Designing a minibinder for bacterial polynucleotide kinase

A phenylalanine on a loop, just past the end of a helix, marks this site on bacterial polynucleotide kinase. Together with nearby tryptophans and an isoleucine, it forms a hydrophobic patch bordered by polar and charged side chains. The binder is a helical protein of 77 residues. All structures and binding outcomes here are computed predictions, not measurements.

Target sequence: MGKWIGCDLDGCLAEYHDWHGPDHIGDPIPLMMSRVRAWRETGFEVRIFTARASDPKAVPPVREWLKKHGLGDMKITNEKDFEMVTCWDDRCVQVEPNTGRRVDGKLDI

Starting binder sequence: SARAFIAVLREASRQAGRTRGLTDDEGAEVFDDHIAMLDRFGYSVSEALARIGRYFVRNAPTPRLRRAFERELRAAA

The two are predicted to dock like this:
């Protein structure tokens, strides 16, 4: 099992403002999409790491969205494993390893 | 030199970003994050630059740009 990069969908790779059901996914966010394309083109495995994958009925719309944007072979998951190197997500608070201290130094979440 | 090649590739990333609606700073950020990702996966700096250089050769939008990237990749070797 090879190393991979996790990329969240809603609010990270795709615009997100409100939940409009499993069939609606926003437009690609240009900055994040540019990263994902560059990584994939240099041989990295990127997986969509999304809460939508917790419902099997929500996965096909994500697959179709990926196909529409030339990313149709990406794996879609809501589970990490030991091979996930990094995760890109708008709702994460990064901590310094072995300290519990926030990398960004902010007091609020 | 590695510094000269870094500058060329960073600028190439800005140019590619403009075609995708990115600002110049965002385009440079894509390159910087790309280097950081290659480092995170264990590539040396020279391996990372060569890999990114070949990416821009493959993905150049015109033959003229492709040849320009090829020249820079050869000059850095």
């Amino acid at each position: 099992m090879g190393k991979w990069i996790g990329c969240d969908l809603d609010g990270c790779l795709a615009e997100y403002h409100d939940w409009h059901g499993p069939d609606h996914i926003g437009d690609p966010i240009p900055l994040m999409m540019s990263r994902v394309r560059a990584w994939r083109e240099t041989g990295f495995e990127v997986r969509i790491f999304t809460a939508r994958a917790s419902d099997p009925k929500a996965v096909p719309p994500v697959r179709e969205w990926l196909k529409k944007h030339g990313l149709g072979d990406m794996k879609i998951t809501n589970e990490k494993d030991f091979e996930m190197v990094t995760c890109w997500d708008d709702r994460c608070v990064q901590v310094e390893p072995n300290t519990g201290r926030r990398v960004d130094g902010k007091l609020d979440i | 030199s590695a510094r000269a090649f870094i500058a060329v590739l960073r600028e190439a990333s800005r140019q590619a970003g403009r075609t995708r609606g990115l600002t110049d700073d965002e385009g440079a950020e894509v390159f910087d994050d790309h280097i950081a990702m290659l480092d995170r996966f264990g590539y040396s700096v020279s391996e990372a630059l060569a890999r990114i250089g070949r990416y821009f050769v493959r993905n150049a939008p015109t033959p003229r740009l492709r040849r320009a990237f090829e020249r820079e990749l050869r000059a850095a070797a």

The binder's second helix lies across the target helix spanning Pro30 to Thr42 and reaches the patch of Ile5, Trp39, Phe44 and Trp88. Its third helix sits beside target Glu41 and Thr42. Each variant is made from, and compared with, the best design so far, called the working design.

Variant 1. Problem: What does R20E, a charge reversal in the binder's first helix, do? Solution: Predicted binding is about the same. The arginine only grazes target Pro30 and Ser34, whereas the glutamate forms a hydrogen bond to Ser34. Binder Tyr55 also loses contact with target Ala38. A hydrogen bond at the rim competes with water and may be worth little. The starting sequence remains the working design.

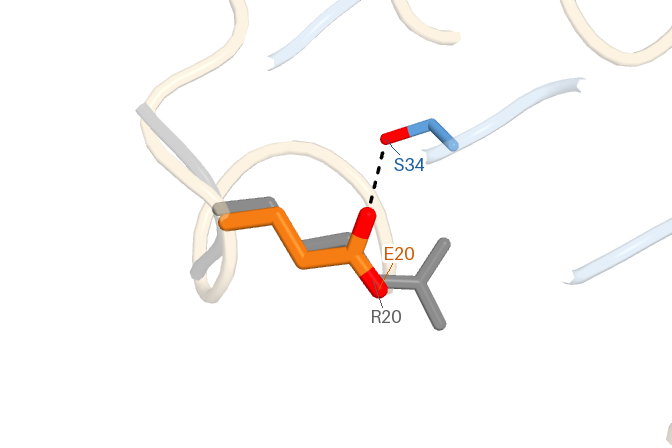
R20E beside target Ser34, with the old side chain in gray, the new one in orange and the target residue in blue. Only one of the repeated predictions is pictured each time, with dashes for its possible hydrogen bonds; the description keeps to bonds found in a majority of the models.

Variant 2. Problem: How does R40K+R58K, in the second and third helices, fare? Solution: Neither a gain nor a loss is predicted. Binder Lys40 rests against target Val85 and Thr86, as the arginine does. Position 58 trades a hydrogen bond to the backbone of target Glu41 for a salt bridge with its side chain. Both mutations preserve positive charge and similar partners, which may explain the tie. Neither is kept.

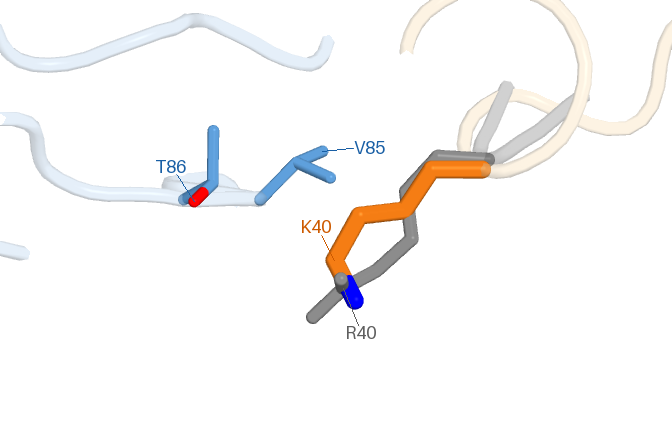
R40K with target Val85 and Thr86.

Variant 3. Problem: What follows from M37F+R40E, both in the second helix? Solution: A large predicted loss follows, and the pair is dropped. In the working design, Met37 nestles among target Ile5, Trp39, Phe44 and Trp88, while Arg40 lies against Val85 and Thr86. The variant cannot be placed reliably on the target, so its contacts are unknown. A rigid ring may not fit where flexible methionine does, or the charge reversal may be unfavorable.

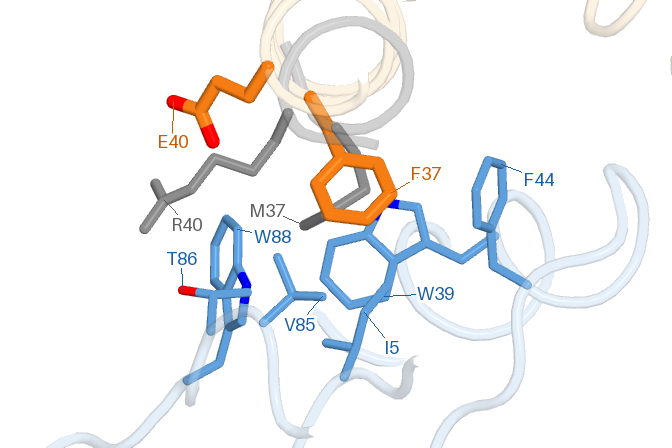
M37F+R40E with target Ile5, Trp39, Phe44, Val85, Thr86 and Trp88.

Variant 4. Problem: What happens with A16L+M37L, in the first and second helices? Solution: The result is a predicted gain. Binder Leu37 stays against target Ile5 and Trp39, though in this model it lacks methionine's contacts with Phe44 and Trp88. Position 16 has no lasting contact with the target before or after. The contacts do not explain the gain, and neither mutation can take the credit alone. Both enter the working design.

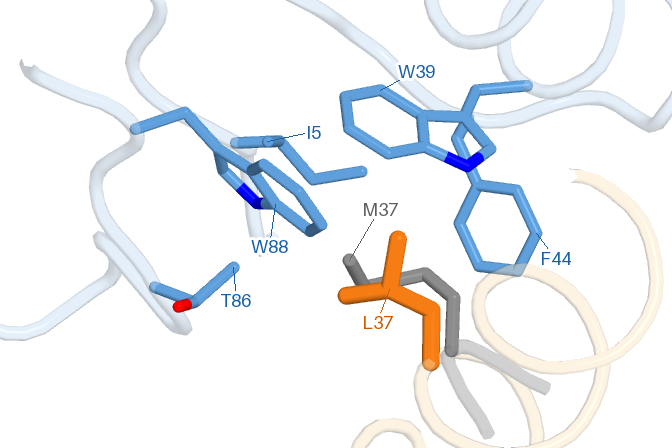
M37L with target Ile5, Trp39, Phe44, Thr86 and Trp88.

Variant 5. Problem: How does the design respond to L38H in the second helix? Solution: It shows a predicted gain, and His38 is carried forward. Like the leucine, the histidine leans on target Phe44. Nearby, binder His34 adds a hydrogen bond to the backbone of target Ala38, while binder Val30 loses contact with target Ser34. A flat, partly polar ring may suit the edge of the hydrophobic patch, or may let the helix settle more favorably.

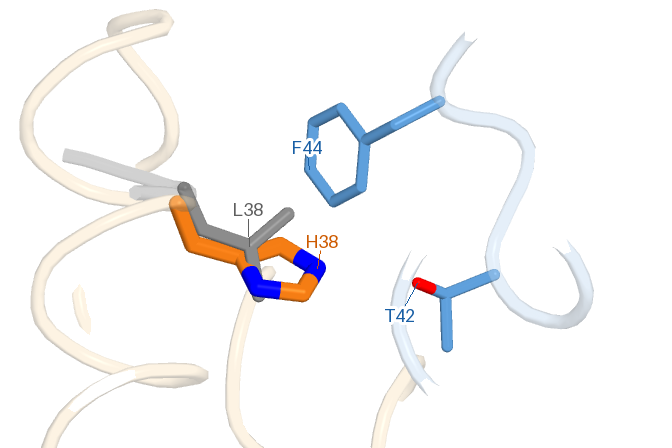
L38H beside target Thr42 and Phe44.

Variant 6. Problem: What does shortening a second-helix side chain through R40A do? Solution: The prediction holds level. In the working design, Arg40 touches target Val85 and donates a hydrogen bond to its backbone. Alanine merely brushes that residue, so these contacts appear dispensable, perhaps because immobilizing a long side chain offsets their benefit. Arg40 stays.

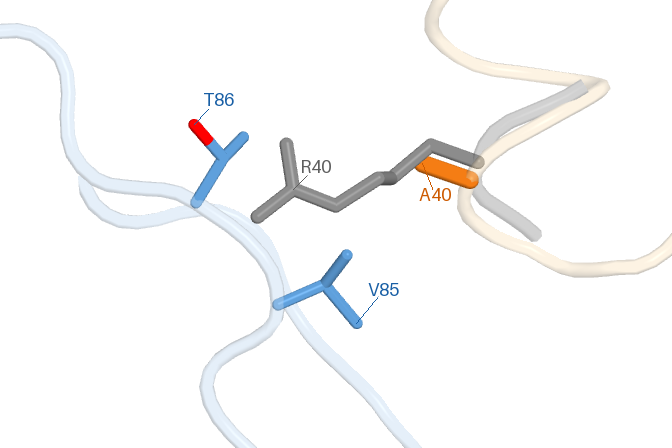
R40A beside target Val85 and Thr86.

Variant 7. Problem: What comes of A2H+L37M, which alters the start of the first helix and restores methionine in the second? Solution: Predicted binding is essentially unchanged. Binder Leu37 now touches target Ile5, Trp39 and Phe44, and methionine extends that reach to Thr86 and Trp88. Binder Val30, His38 and Phe41 pick up target Ser34, Thr42 and Trp4, respectively, while binder His34 loses target Trp39. Position 2 makes no steady target contact in either form. The broader footprint brings no evident advantage, and the pair is set aside.

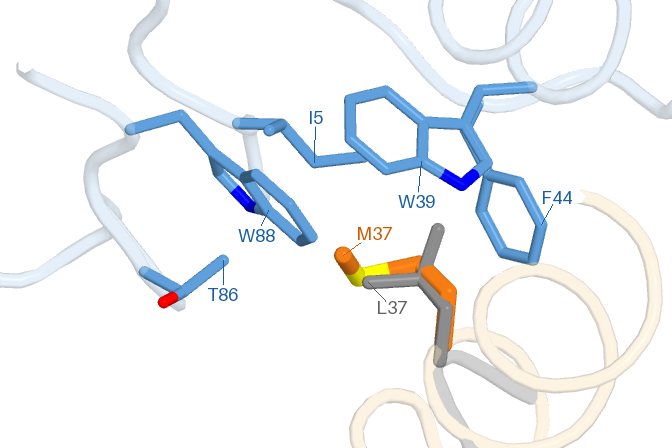
L37M with target Ile5, Trp39, Phe44, Thr86 and Trp88.

Variant 8. Problem: How does I35L+L37M, within the second helix, compare? Solution: It ties with the working design in predicted binding. Met37 again adds target Thr86 and Trp88, with the same shifts at binder Val30, His34 and His38. Neither isoleucine nor leucine at position 35 engages the target consistently, so that conservative exchange plausibly matters little. Neither mutation is retained.

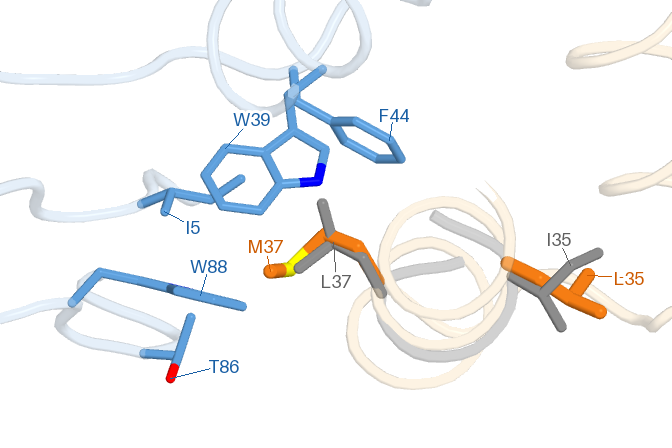
I35L+L37M with target Ile5, Trp39, Phe44, Thr86 and Trp88.

Variant 9. Problem: What does L37M do by itself? Solution: No appreciable change is predicted, and Leu37 stays. The contacts shift as in variant 7, including the reach to target Thr86 and Trp88. Either aliphatic side chain seems to cover the patch adequately. This hints that A16L contributes to the gain in variant 4, although the binder has since changed at position 38.

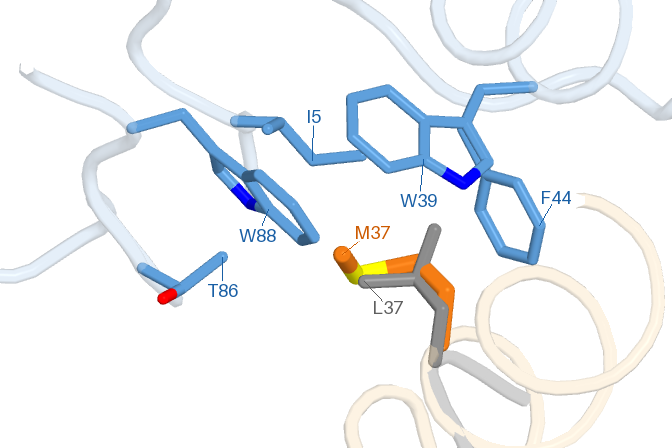
L37M among target Ile5, Trp39, Phe44, Thr86 and Trp88.

Variant 10. Problem: What is the effect of R20G+H34N, in the first and second helices? Solution: The pair gives a predicted loss and is not kept. Binder His34 fits against target Ala38, Trp39 and Thr42, forming hydrogen bonds to Thr42 and the Ala38 backbone. Asparagine retains only the Trp39 contact. Binder Asn59 also loses a hydrogen bond to target Glu41, although binder Arg58 gains a salt bridge there. Losing the histidine's interactions is a plausible cause, but Gly20, which hardly reaches the target, could also loosen its own helix.

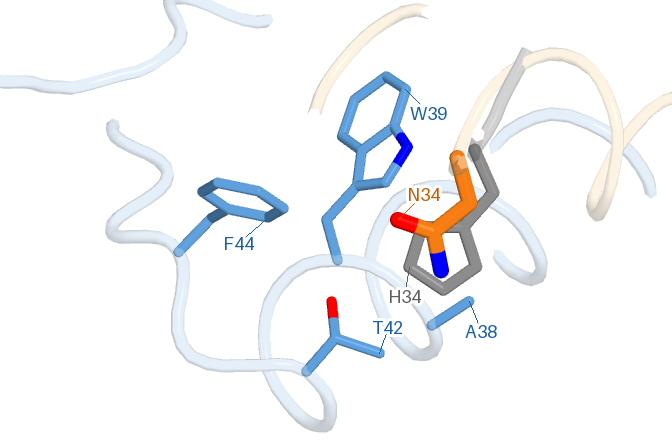
H34N with target Ala38, Trp39, Thr42 and Phe44.

Variant 11. Problem: Where does H34L+F56L, in the second and third helices, lead? Solution: It leads to a predicted loss, so the working design stands. Leu34 still touches target Ala38, Trp39 and Thr42, but its side chain cannot form hydrogen bonds. Binder Val30 and Asp33 also lose their packing against target Arg35 and Trp88, respectively. Shape alone may be insufficient at position 34. Position 56 has no regular target contact, yet F56L could affect the fold and share the blame.

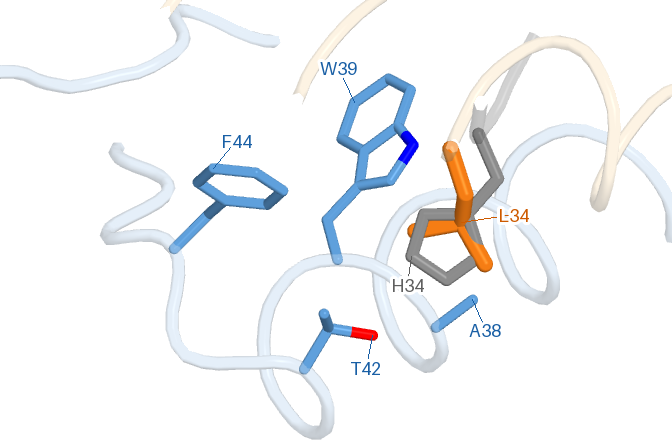
H34L with target Ala38, Trp39, Thr42 and Phe44.

Variant 12. Problem: What if E26D+R58A shortens side chains in the second and third helices? Solution: Predicted binding barely moves. Binder Asp26 preserves both the negative charge and the contact with target Leu31. Ala58 gives up the hydrogen bond to the backbone of target Glu41, which suggests that this bond contributes little. The mutations are left behind.

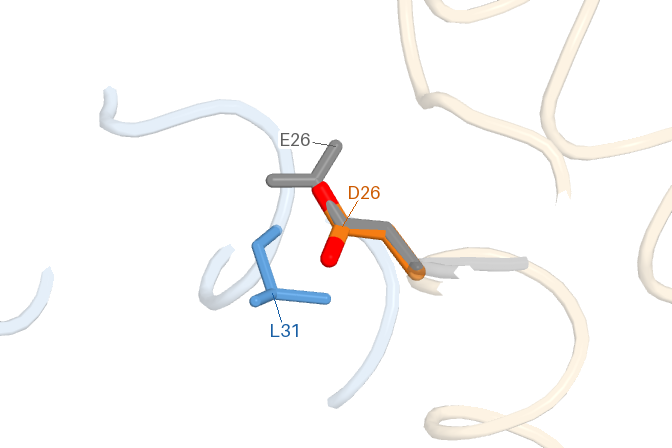
E26D beside target Leu31.

Variant 13. Problem: How does R51L, in the third helix, fare? Solution: A loss is predicted, and Arg51 is retained. The arginine donates a hydrogen bond to the backbone of target Thr42, whereas leucine only skims that residue. Thr42 ends a helix, where exposed carbonyl groups tend to welcome a positively charged donor. Removing that match probably accounts for the loss.

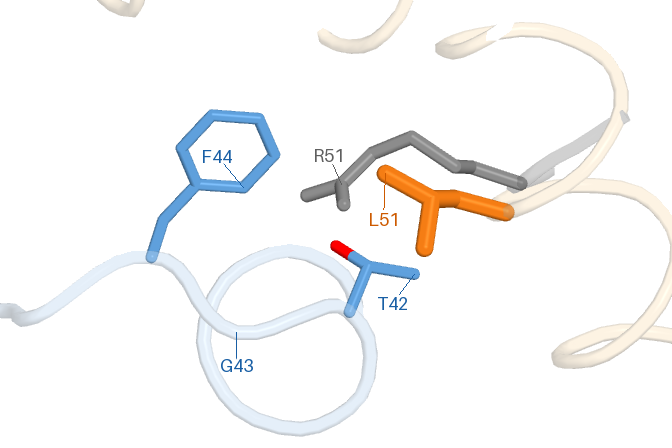
R51L with target Thr42, Gly43 and Phe44.

Variant 14. Problem: What results from L37M+F69V, in the second and fourth helices? Solution: This pair brings a predicted gain and joins the working design. Met37 adds target Thr86 and Trp88, with the familiar shifts at binder Val30, His34 and His38. Position 69 has no stable target contact with either side chain. Since L37M alone is neutral in variant 9, F69V appears to make the difference, alone or together with methionine. The contacts do not show why, though altered packing within the binder is possible.

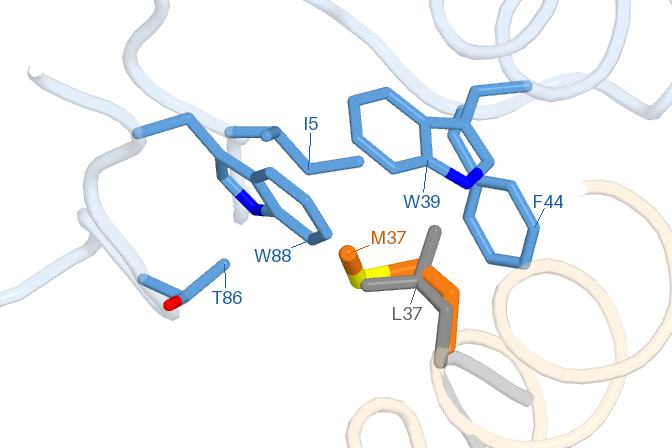
L37M against target Ile5, Trp39, Phe44, Thr86 and Trp88.

Variant 15. Problem: What does L22K+E26Q do, in the second helix and the loop before it? Solution: It produces a large predicted loss and is discarded. Binder Leu22 covers target Pro30 and Leu31. Lysine keeps Leu31, leaves Pro30 and forms a hydrogen bond to Ser34. Binder Gln26 still touches target Leu31, while binder His38 loses target Thr42. Both mutations make this region more positive, which may be unfavorable near target Arg35, but their effects cannot be separated.

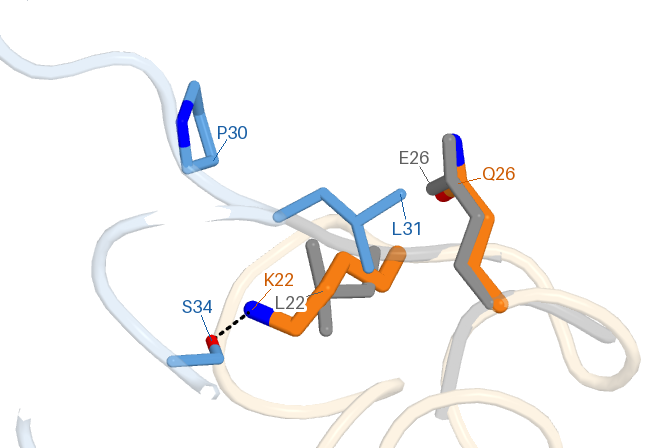
L22K+E26Q with target Pro30, Leu31 and Ser34.

Variant 16. Problem: How does L22I+F41M, exchanging hydrophobic residues in that loop and the second helix, turn out? Solution: The predicted outcome is a draw. Binder Ile22 keeps target Pro30 and Leu31. Binder Met41 retains phenylalanine's contacts with target Lys3, Ile5, Phe44 and Val85 but not Trp4, and binder Met37 loses target Thr86. Nonpolar coverage seems sufficient at position 41, even without a ring. The working design is unchanged.

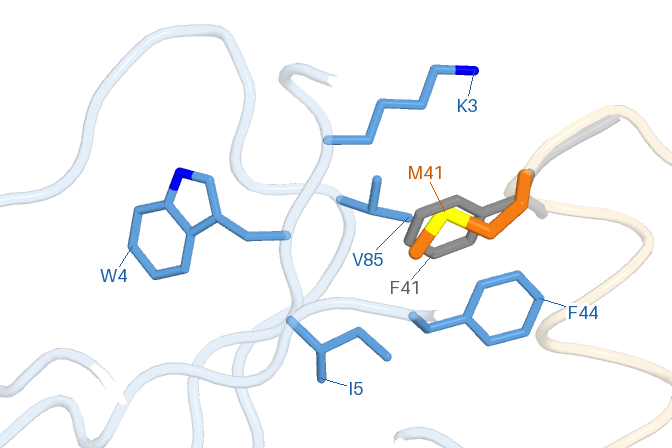
F41M with target Lys3, Trp4, Ile5, Phe44 and Val85.

Variant 17. Problem: What happens with L22N+R58K, in the same loop and the third helix? Solution: Predicted binding stays level, and neither mutation is adopted. Binder Asn22 replaces packing against target Pro30 and Leu31 with hydrogen bonds to Ser34 and the Pro30 backbone. Binder Lys58 has no persistent target contact, so the bond to Glu41 disappears, and binder His38 loses target Thr42. Polar contacts may substitute for nonpolar ones at position 22, making lost hydrophobicity alone an unlikely explanation for variant 15.

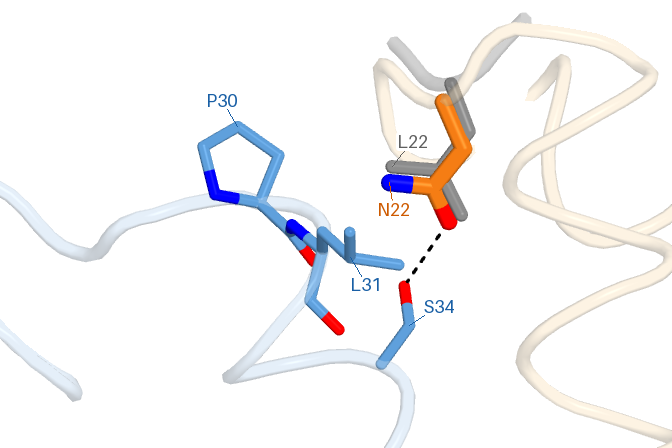
L22N with target Pro30, Leu31 and Ser34.

The best design overall is variant 14, which shows a large predicted gain over the start and has a confidently modelled interface. It carries A16L+L38H+F69V, with position 37 back at its original methionine.

Final binder sequence: SARAFIAVLREASRQLGRTRGLTDDEGAEVFDDHIAMHDRFGYSVSEALARIGRYFVRNAPTPRLRRAVERELRAAA

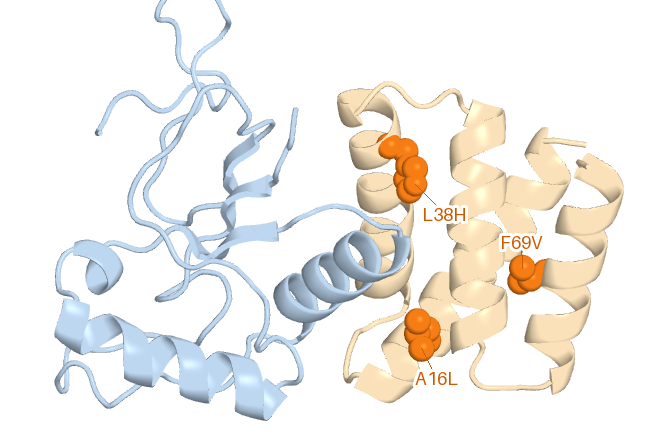
The final complex, with the target in pale blue, the binder in pale orange and the side chains changed by A16L+L38H+F69V as orange spheres.

What does this target want from a binder? The predictions favor a helix that covers target Ile5, Trp39 and Phe44 with nonpolar side chains: methionine or leucine at binder position 37, and phenylalanine or methionine at 41. Beside target Phe44, they prefer histidine to leucine at binder position 38. Around target Ala38 and Thr42, they favor hydrogen bonds from binder His34 and Arg51, with the cleaner evidence for Arg51. Binder Glu29 and Asp33 form salt bridges with target Arg35, and binder Val30, Tyr43 and Tyr55 add packing, though no variant tests these positions.

Binder positions 40 and 58 tolerate lysine or alanine, 22 accepts isoleucine or asparagine, and 26 accepts aspartate. Leu16 and Val69 accompany predicted gains without steady target contacts, so residues outside the interface deserve attention too. The predictions argue against leucine at 51 and against paired mutations that remove His34. They argue most strongly against combining phenylalanine at 37 with glutamate at 40, or lysine at 22 with glutamine at 26.